Reading a nanobody interface on ParE, one mutant at a time

The target is the plasmid stabilization system protein ParE from Parabacteroides, and the binder is a nanobody; residues are numbered sequentially along each chain.

Target sequence: MNNGYNIEWSDQATLDFEEIVQFLFNIWGETIVRKFVRSVDNELIRISTFPYAFPASSLKTGIRRCVLSKFNTIYYQVKDQTIYIVTIHDNRSNPELLKKKL
Starting binder sequence: EVQLVESGGGLVRAGGSLRLSCAASLRLFGIGYAAIGWFRQDPGKEREFVAAISGNSDSTSYPDSVKGRFTISKDNARNAVYLQMNNLKPEDTAVYYCAVIVVRLGVDPISYYWGQGTQVTVSS

Predicted complex (target, then binder):
Amino acid sequence: MNNGYNIEWSDQATLDFEEIVQFLFNIWGETIVRKFVRSVDNELIRISTFPYAFPASSLKTGIRRCVLSKFNTIYYQVKDQTIYIVTIHDNRSNPELLKKKL
Amino acid sequence: EVQLVESGGGLVRAGGSLRLSCAASLRLFGIGYAAIGWFRQDPGKEREFVAAISGNSDSTSYPDSVKGRFTISKDNARNAVYLQMNNLKPEDTAVYYCAVIVVRLGVDPISYYWGQGTQVTVSS
């Protein structure tokens, strides 16, 4: 049985997760943090199960995107049997910042 | 997984200073976020947030009641977090608890770990 893909996080994506959690915790509190973390966890399961079901990003060849919410999108790459999480992007930020992260 | 030991409490006159310390042993597996902070509690009341510092950055947070008087800092080499309390007032009298807040991927993503507390008493 295929157990799906392994997931690895870039340093940038790890920092993005930590920054988002810190912001949400400080401003909105625990309930919103729980919702965010669960959303990430659920979408990572979906990505690892169906890595090619999410749209390709026009910004860079080989990068795909999974929208978490109005505020955040996961950008990832499929390499062999590994899902590489490139960044968790803030959808409201300057688009030129995203191009630099990819 | 997490053990917390507070120290530095005591009796001090109003206007004085104390420095609280929290030695924290933390192991985090996988992707996550950790912050260390201080809460305080009067008998019969709920714990009140006092200060927090991120485990991975120098980002800090304070309520208005202590801003400008209290400073949280960390020493990663000693696995320690400090609360410098200046210009103390009688209303700062409380038991002060060190806490670690851990957020990780999973079913129950947020955990709090508490120390036993250290008494701070500010006399008039």

Everything said here about structure or binding is the output of computation, and none of it has been measured.

The first mutant carries two edits in CDR3 of the binder: L to P at position 105 and I to L at position 110. Together they are predicted to be strongly deleterious. In the parent sequence, L105 lies against F17, V40 and D41 of the target, while I110 sits among E30, V33 and R34. For the mutant, the model offers no placement of the binder that can be trusted, so the new contacts cannot be read. Proline is a rigid residue, and it may disturb the loop that presents L105, but the pair was tried together and neither edit can be singled out. The parent sequence stays as it was.

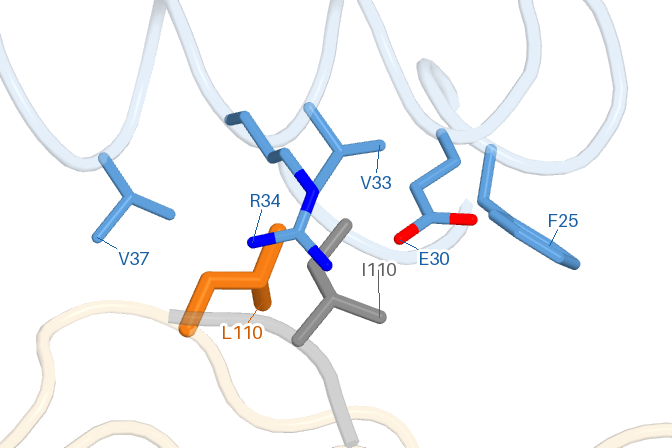
Close-up of the I to L edit at position 110, with the old side chain in gray, the new one in orange and target residues F25, E30, V33, R34 and V37 in blue. Only one of the repeated predictions is pictured each time, with dashes for its possible hydrogen bonds; the text goes by what most predictions agree on, which may be fewer bonds.

The second mutant changes two neighbors in CDR2: G to L at position 55 and N to R at position 56. It is predicted to improve binding. G55 has no lasting contact with the target, and neither does L55. N56 hydrogen-bonds to the target's E18 and rests against it; R56 keeps the packing and forms a salt bridge with E18. A positive side chain facing a negative one is a likely reason for the gain, although L55 arrived in the same step and its share is unknown. Both edits are carried forward, so the parent sequence now has L55 and R56.

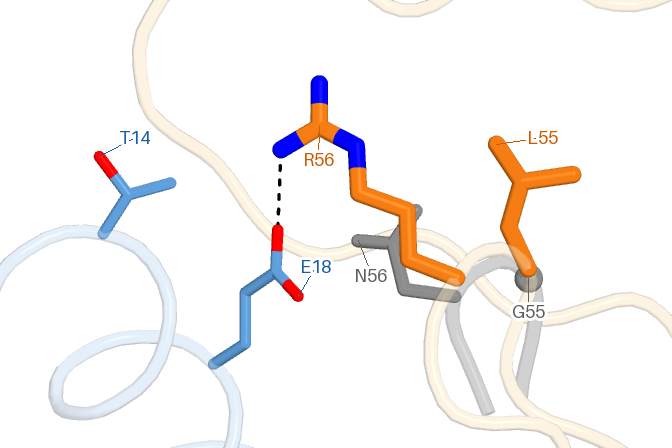
Close-up of the N to R edit at position 56 and the G to L edit at position 55, with target residues T14 and E18.

Next comes a single edit in CDR3, V to L at position 107. The prediction calls it neutral. V107 makes only marginal contact with the target's R38, and L107 does the same. One hydrophobic side chain has replaced another at a place where the side chain has little to touch, which probably explains why so little changes. The edit is not kept.

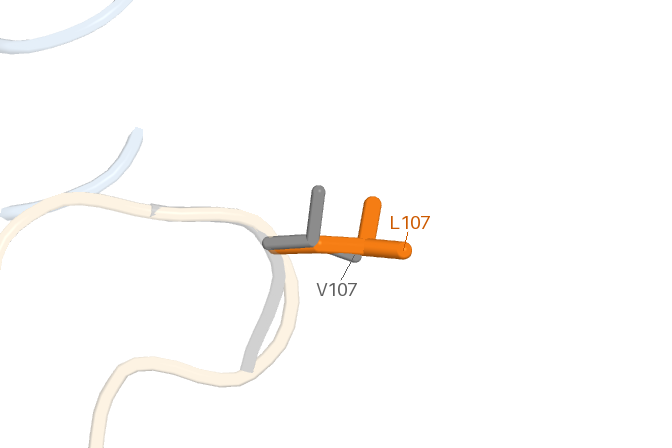
Close-up of the V to L edit at position 107, where no target residue is close enough to be drawn.

Another CDR3 edit follows, V to H at position 103. This mutant comes out far behind in the prediction. In the parent sequence, V103 nestles against V21, F25 and V33 of the target, a wholly hydrophobic group. With H103 the model no longer settles on a reliable pose. Histidine is larger and more polar than valine, and it probably suits such greasy surroundings poorly. The parent sequence keeps V103.

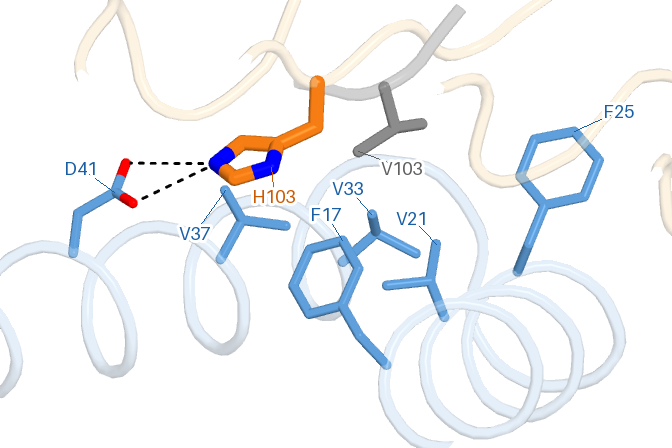
Close-up of the V to H edit at position 103, with target residues F17, V21, F25, V33, V37 and D41.

The next mutant joins an edit in CDR1, Y to L at position 33, with one in CDR3, D to Y at position 108. The pair is predicted to impair binding severely. Y33 lies across E18, V21, Q22 and F25 of the target, and D108 forms a salt bridge with the target's R34. Neither replacement can be placed with confidence. Tyrosine at 108 has no negative charge to offer R34, and leucine at 33 has no aromatic ring, so either loss could contribute; the prediction does not say which matters more. Neither edit is kept.

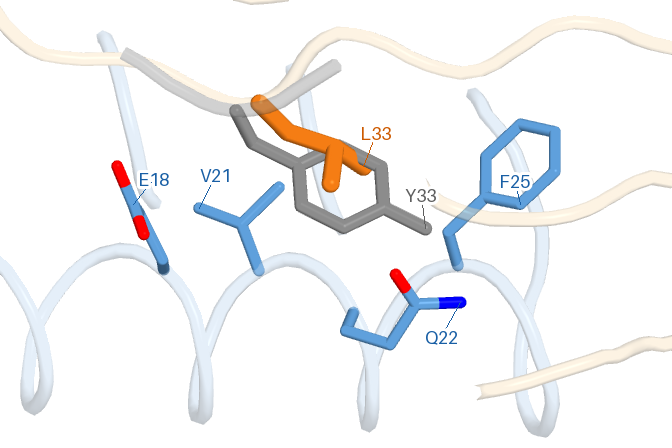
Close-up of the Y to L edit at position 33, with target residues E18, V21, Q22 and F25.

Position 103 returns with a milder edit, V to I. This mutant is predicted to be neutral. I103 touches the same target residues as V103 did: V21, F25 and V33. Elsewhere, the backbone of G106 gains a hydrogen bond to the target's D41, while I110 loses its contact with F25. Isoleucine is only slightly larger than valine and just as hydrophobic, so it plausibly fills the same role, where histidine did not. With no predicted gain, the parent sequence is left unchanged.

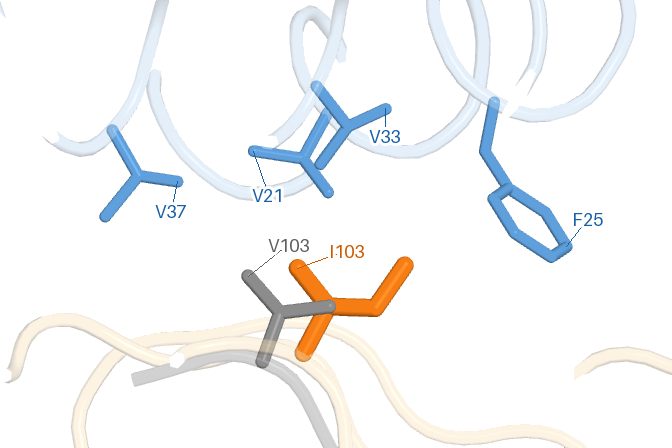
Close-up of the V to I edit at position 103, with target residues V21, F25, V33 and V37.

Two edits come together in the next mutant: Y to N at position 33 in CDR1 and S to E at position 59 in CDR2. It is predicted to be markedly harmful. Y33 has its broad contact with E18, V21, Q22 and F25, and S59 hydrogen-bonds to the target's Q22. The mutant yields no dependable pose. Asparagine is smaller than tyrosine and lacks its ring, which may leave the hydrophobic part of this site poorly covered, but the effect of E59 cannot be separated from it. The parent sequence retains Y33 and S59.

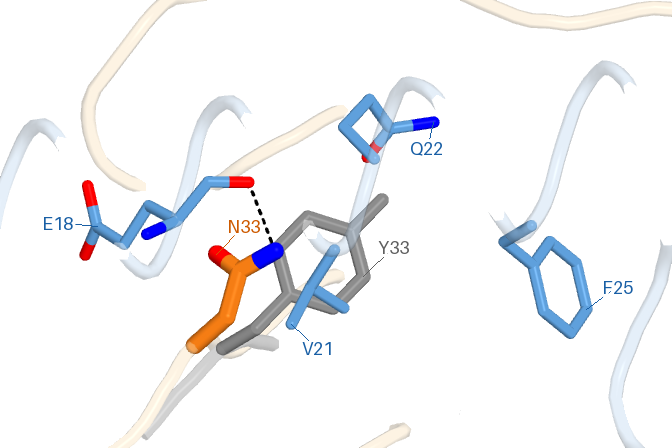
Close-up of the Y to N edit at position 33, with target residues E18, V21, Q22 and F25.

In CDR3, the next mutant changes P to S at position 109 and I to Y at position 110. The prediction puts it far behind the parent sequence. P109 rests on R34 and V37 of the target, and I110 packs among F25, E30, V33 and R34. Once both are replaced, the binder's position becomes uncertain. Tyrosine is much bulkier than isoleucine and may not fit where I110 sat, yet S109 changed at the same time, so this remains a suggestion. Both edits are dropped.

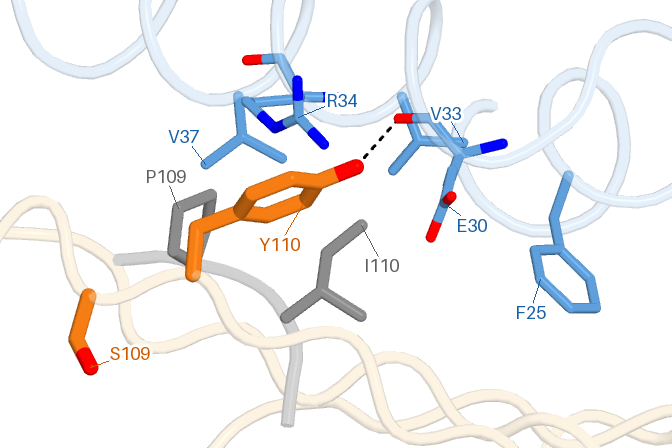
Close-up of the I to Y edit at position 110 and the P to S edit at position 109, with target residues F25, E30, V33, R34 and V37.

The following mutant pairs Y to I at position 33 in CDR1 with I to F at position 101 in CDR3. It is predicted to be strongly deleterious. Both parent side chains reach the target's F25: Y33 as part of its wider contact with E18, V21 and Q22, and I101 as its only listed contact. The model finds no convincing arrangement for the new pair. Isoleucine is hydrophobic but not aromatic, so what Y33 supplies may go beyond greasiness; F101, however, could equally be at fault. The parent sequence is unchanged.

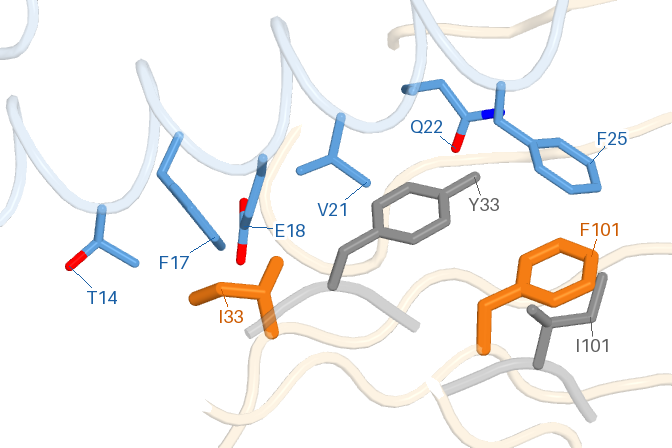
Close-up of the Y to I edit at position 33 and the I to F edit at position 101, with target residues T14, F17, E18, V21, Q22 and F25.

Now position 33 is edited alone, Y to T. The edit is predicted to impair binding. This time the pose can be read: T33 stays against E18 and V21 but no longer reaches Q22 or F25. There are shifts elsewhere too. L105 gains contact with W9, the backbone of G106 gains a hydrogen bond to D41, and I31 loses T14. The gains do not offset the loss in the prediction, probably because threonine is too small to cover what tyrosine covered. Y33 remains.

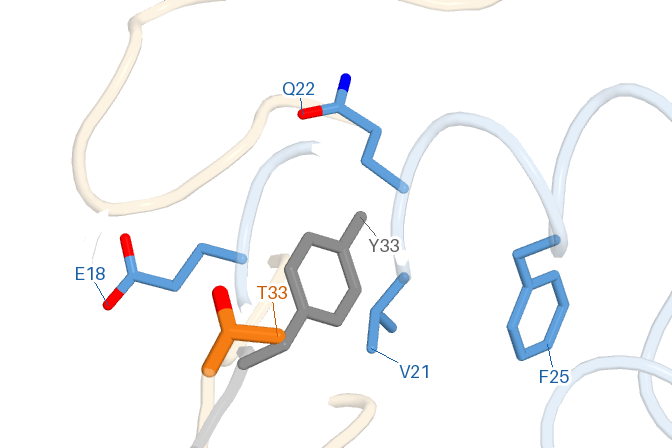
Close-up of the Y to T edit at position 33, with target residues E18, V21, Q22 and F25.

Two tyrosines enter CDR3 in the next mutant: L to Y at position 105 and D to Y at position 108. Together they are predicted to be severely harmful. L105 sits against F17 and V40 of the target, while D108 holds its salt bridge with R34. The modelled pose of the mutant is too uncertain to interpret. Y108 cannot replace the negative charge of D108, and Y105 is bulkier and more polar than leucine; the two possible causes cannot be told apart. Neither edit is carried forward.

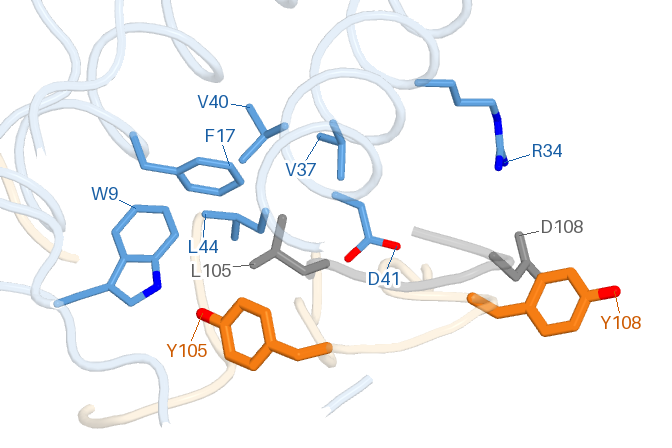
Close-up of the L to Y edit at position 105 and the D to Y edit at position 108, with the variant laid onto the earlier design's pose and target residues W9, F17, R34, V37, V40, D41 and L44.

Tyrosine at position 105 appears again, this time beside an edit in CDR2: S to A at position 59 and L to Y at position 105. The mutant is predicted to bind much less well than the parent sequence. D108 is intact here, so its loss is not needed for a large predicted penalty. S59 has a hydrogen bond to Q22, which alanine's side chain cannot make, and L105 has its contacts with F17 and V40. Again no firm pose emerges, and blame cannot be divided between A59 and Y105. The parent sequence stands.

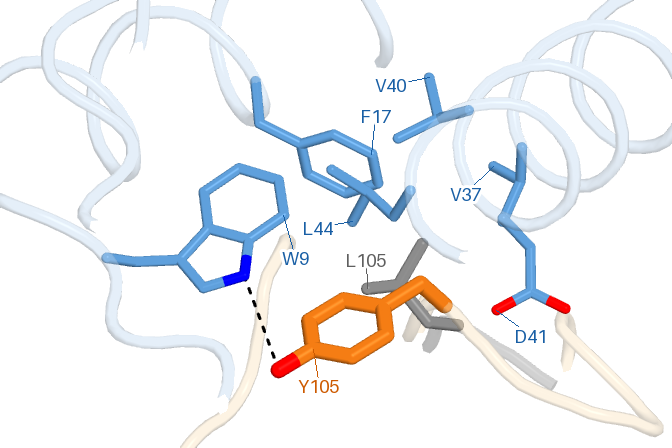
Close-up of the L to Y edit at position 105, with target residues W9, F17, V37, V40, D41 and L44.

The next mutant combines S to N at position 61 in CDR2 with P to I at position 109 in CDR3. It is predicted to be neutral. S61 hydrogen-bonds to the target's N26; N61 keeps that bond and adds packing on the same residue. I109 loses the contacts that P109 made with R34 and V37, and the salt bridge from D108 to R34 disappears as well. In return, L105 touches W9 and the backbone of G106 hydrogen-bonds to D41. Gains and losses may roughly cancel. Neither edit is adopted.

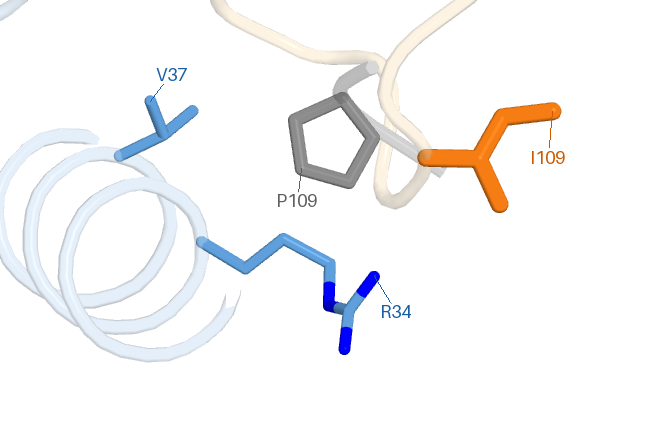
Close-up of the P to I edit at position 109, with target residues R34 and V37.

A single edit in CDR1 follows, A to Y at position 34. It comes out ahead in the prediction. Neither A34 nor Y34 has a steady contact with the target, and no other contact is seen to change, so the interface does not explain the gain. An effect within the binder itself is possible, but nothing here demonstrates it. Y34 is carried forward and joins L55 and R56 in the parent sequence.

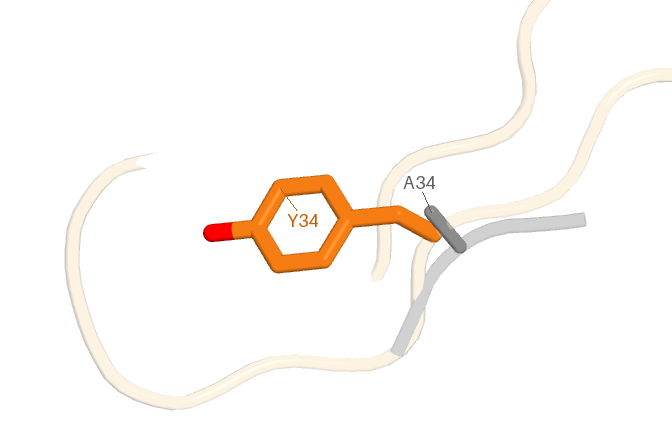
Close-up of the A to Y edit at position 34, where no target residue is close enough to be drawn.

Also in CDR1, the next mutant changes I to N at position 31. This edit is predicted to be deleterious. I31 packs on W9, T14 and F17 of the target, whereas N31 keeps only W9. Nearby, R56 picks up a contact with T14, but L105 loses F17. Asparagine is polar, and probably a weaker partner than isoleucine for the aromatic residues W9 and F17. The parent sequence keeps I31.

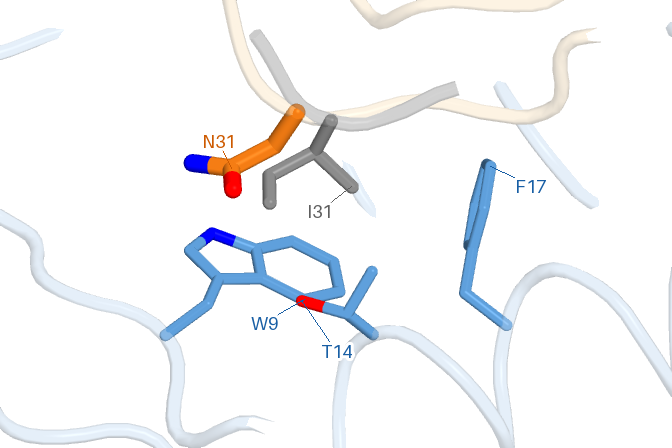
Close-up of the I to N edit at position 31, with target residues W9, T14 and F17.

Position 107 in CDR3 is tried again, now with V to S. The mutant is predicted to be harmless, with no real change in either direction. Like V107, S107 only grazes the target's R38. Leucine gave the same result earlier, so neither added bulk nor added polarity seems to matter much at this spot, presumably because the side chain is so little engaged. V107 is retained.

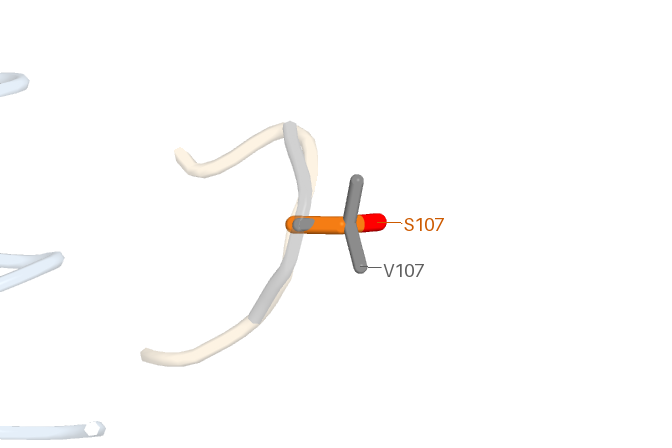
Close-up of the V to S edit at position 107, where no target residue is close enough to be drawn.

Another return visit is to position 109 in CDR3, with P to E as the only edit. The prediction finds it neutral. E109 has no lasting contact with the target, so the packing of P109 on R34 and V37 is gone, and the salt bridge between D108 and R34 goes with it. Against that, R56 reaches T14, the backbone of S59 hydrogen-bonds to Q22, and L105 touches W9. These new contacts may compensate for the lost ones. The parent sequence stays the same.

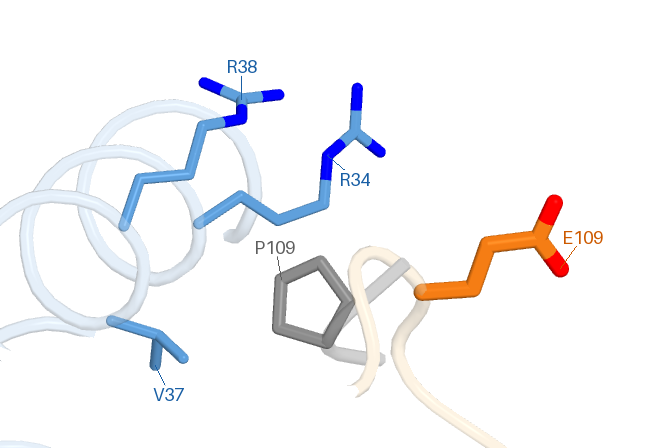
Close-up of the P to E edit at position 109, with target residues R34, V37 and R38.

The next mutant edits CDR2 and CDR3 at once: R to I at position 56 and L to H at position 105. It is predicted to be highly deleterious. The contacts alone would not suggest so large an effect. I56 still packs on E18, and H105 touches W9, F17 and D41, with a hydrogen bond to D41, though it loses V40. The backbone of G106 also bonds to D41, and Y112 packs on E30. One plausible cost is charge, since isoleucine cannot pair with the negative E18 as arginine can, but H105 may be responsible instead. Both edits are set aside.

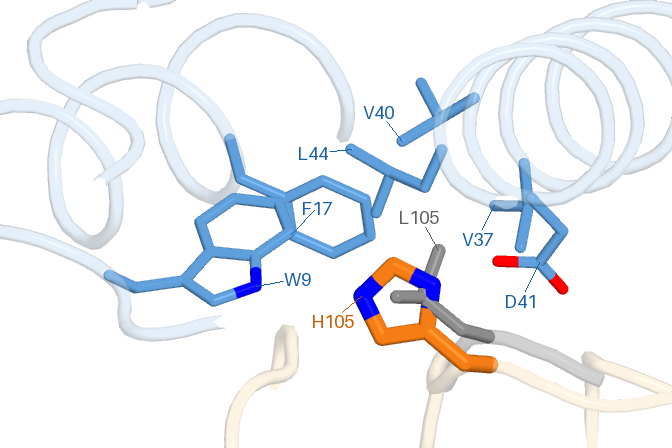
Close-up of the L to H edit at position 105, with target residues W9, F17, V37, V40, D41 and L44.

The next mutant has two edits in CDR2, S to G at position 57 and S to P at position 59. It is predicted to be beneficial. S57 lightly touches E18 and Q22, and G57 gives up that contact. S59 hydrogen-bonds to Q22, and P59 also does so, through its backbone. Around them, R56 reaches L15, the backbone of S61 bonds to N26, and P109 packs on R38. These added contacts may account for the gain, though the two edits cannot be separated. Both are carried forward.

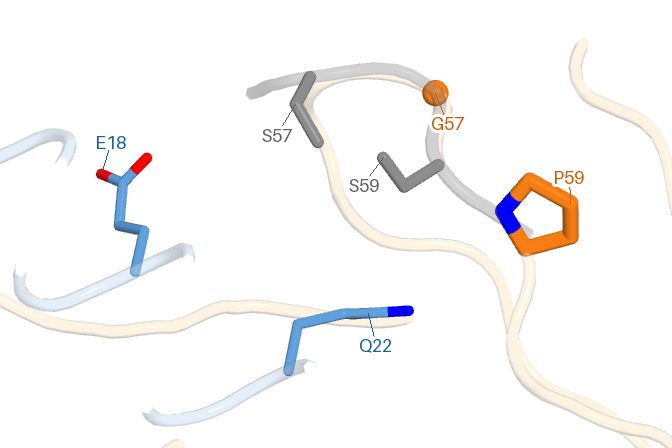
Close-up of the S to P edit at position 59 and the S to G edit at position 57, with target residues E18 and Q22.

That mutant is the best design overall. It differs from the starting binder by Y34, L55, R56, G57 and P59, and it is predicted to bind far better than that starting point.

Final binder sequence: EVQLVESGGGLVRAGGSLRLSCAASLRLFGIGYYAIGWFRQDPGKEREFVAAISLRGDPTSYPDSVKGRFTISKDNARNAVYLQMNNLKPEDTAVYYCAVIVVRLGVDPISYYWGQGTQVTVSS

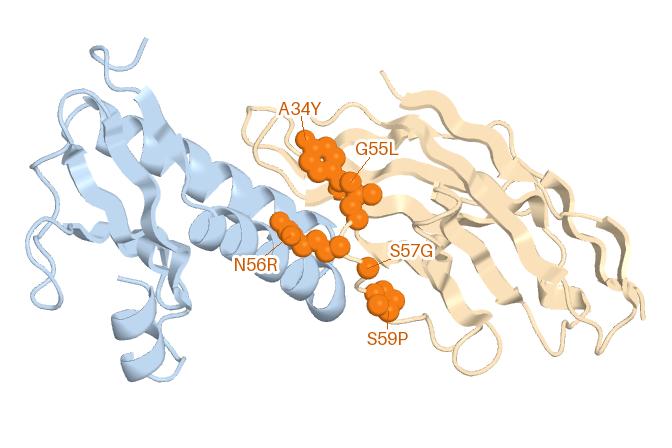
The whole final complex, with the target in pale blue, the binder in pale orange and the side chains that differ from the start as orange spheres.

What does this target want from a binder? The predictions favor a hydrophobic core edged with well-placed charge. At position 33, tyrosine is best kept: threonine alone is predicted to weaken binding, and leucine, asparagine and isoleucine all did badly, though in company with other edits. Position 31 favors a hydrophobic side chain against W9 and T14. Position 103 wants a compact hydrophobic one, valine or isoleucine, facing V21, F25 and V33; histidine is to be avoided.

Leucine at 105 and isoleucine at 110 are also best left alone, with less certainty, because every replacement there was tested alongside another edit. The same caution applies to I101.

Toward E18, the predictions favor arginine at 56, although L55 came with it. In the same loop, G57 and P59 are favored as a pair. D108 pairs with R34, and tyrosine there appeared only in poor double mutants; yet that salt bridge vanished in two neutral mutants, so it may not be indispensable. Positions 107 and 109 look tolerant, at least to the single edits tried. Finally, Y34 is a reminder that a predicted gain can come from a residue that never touches the target.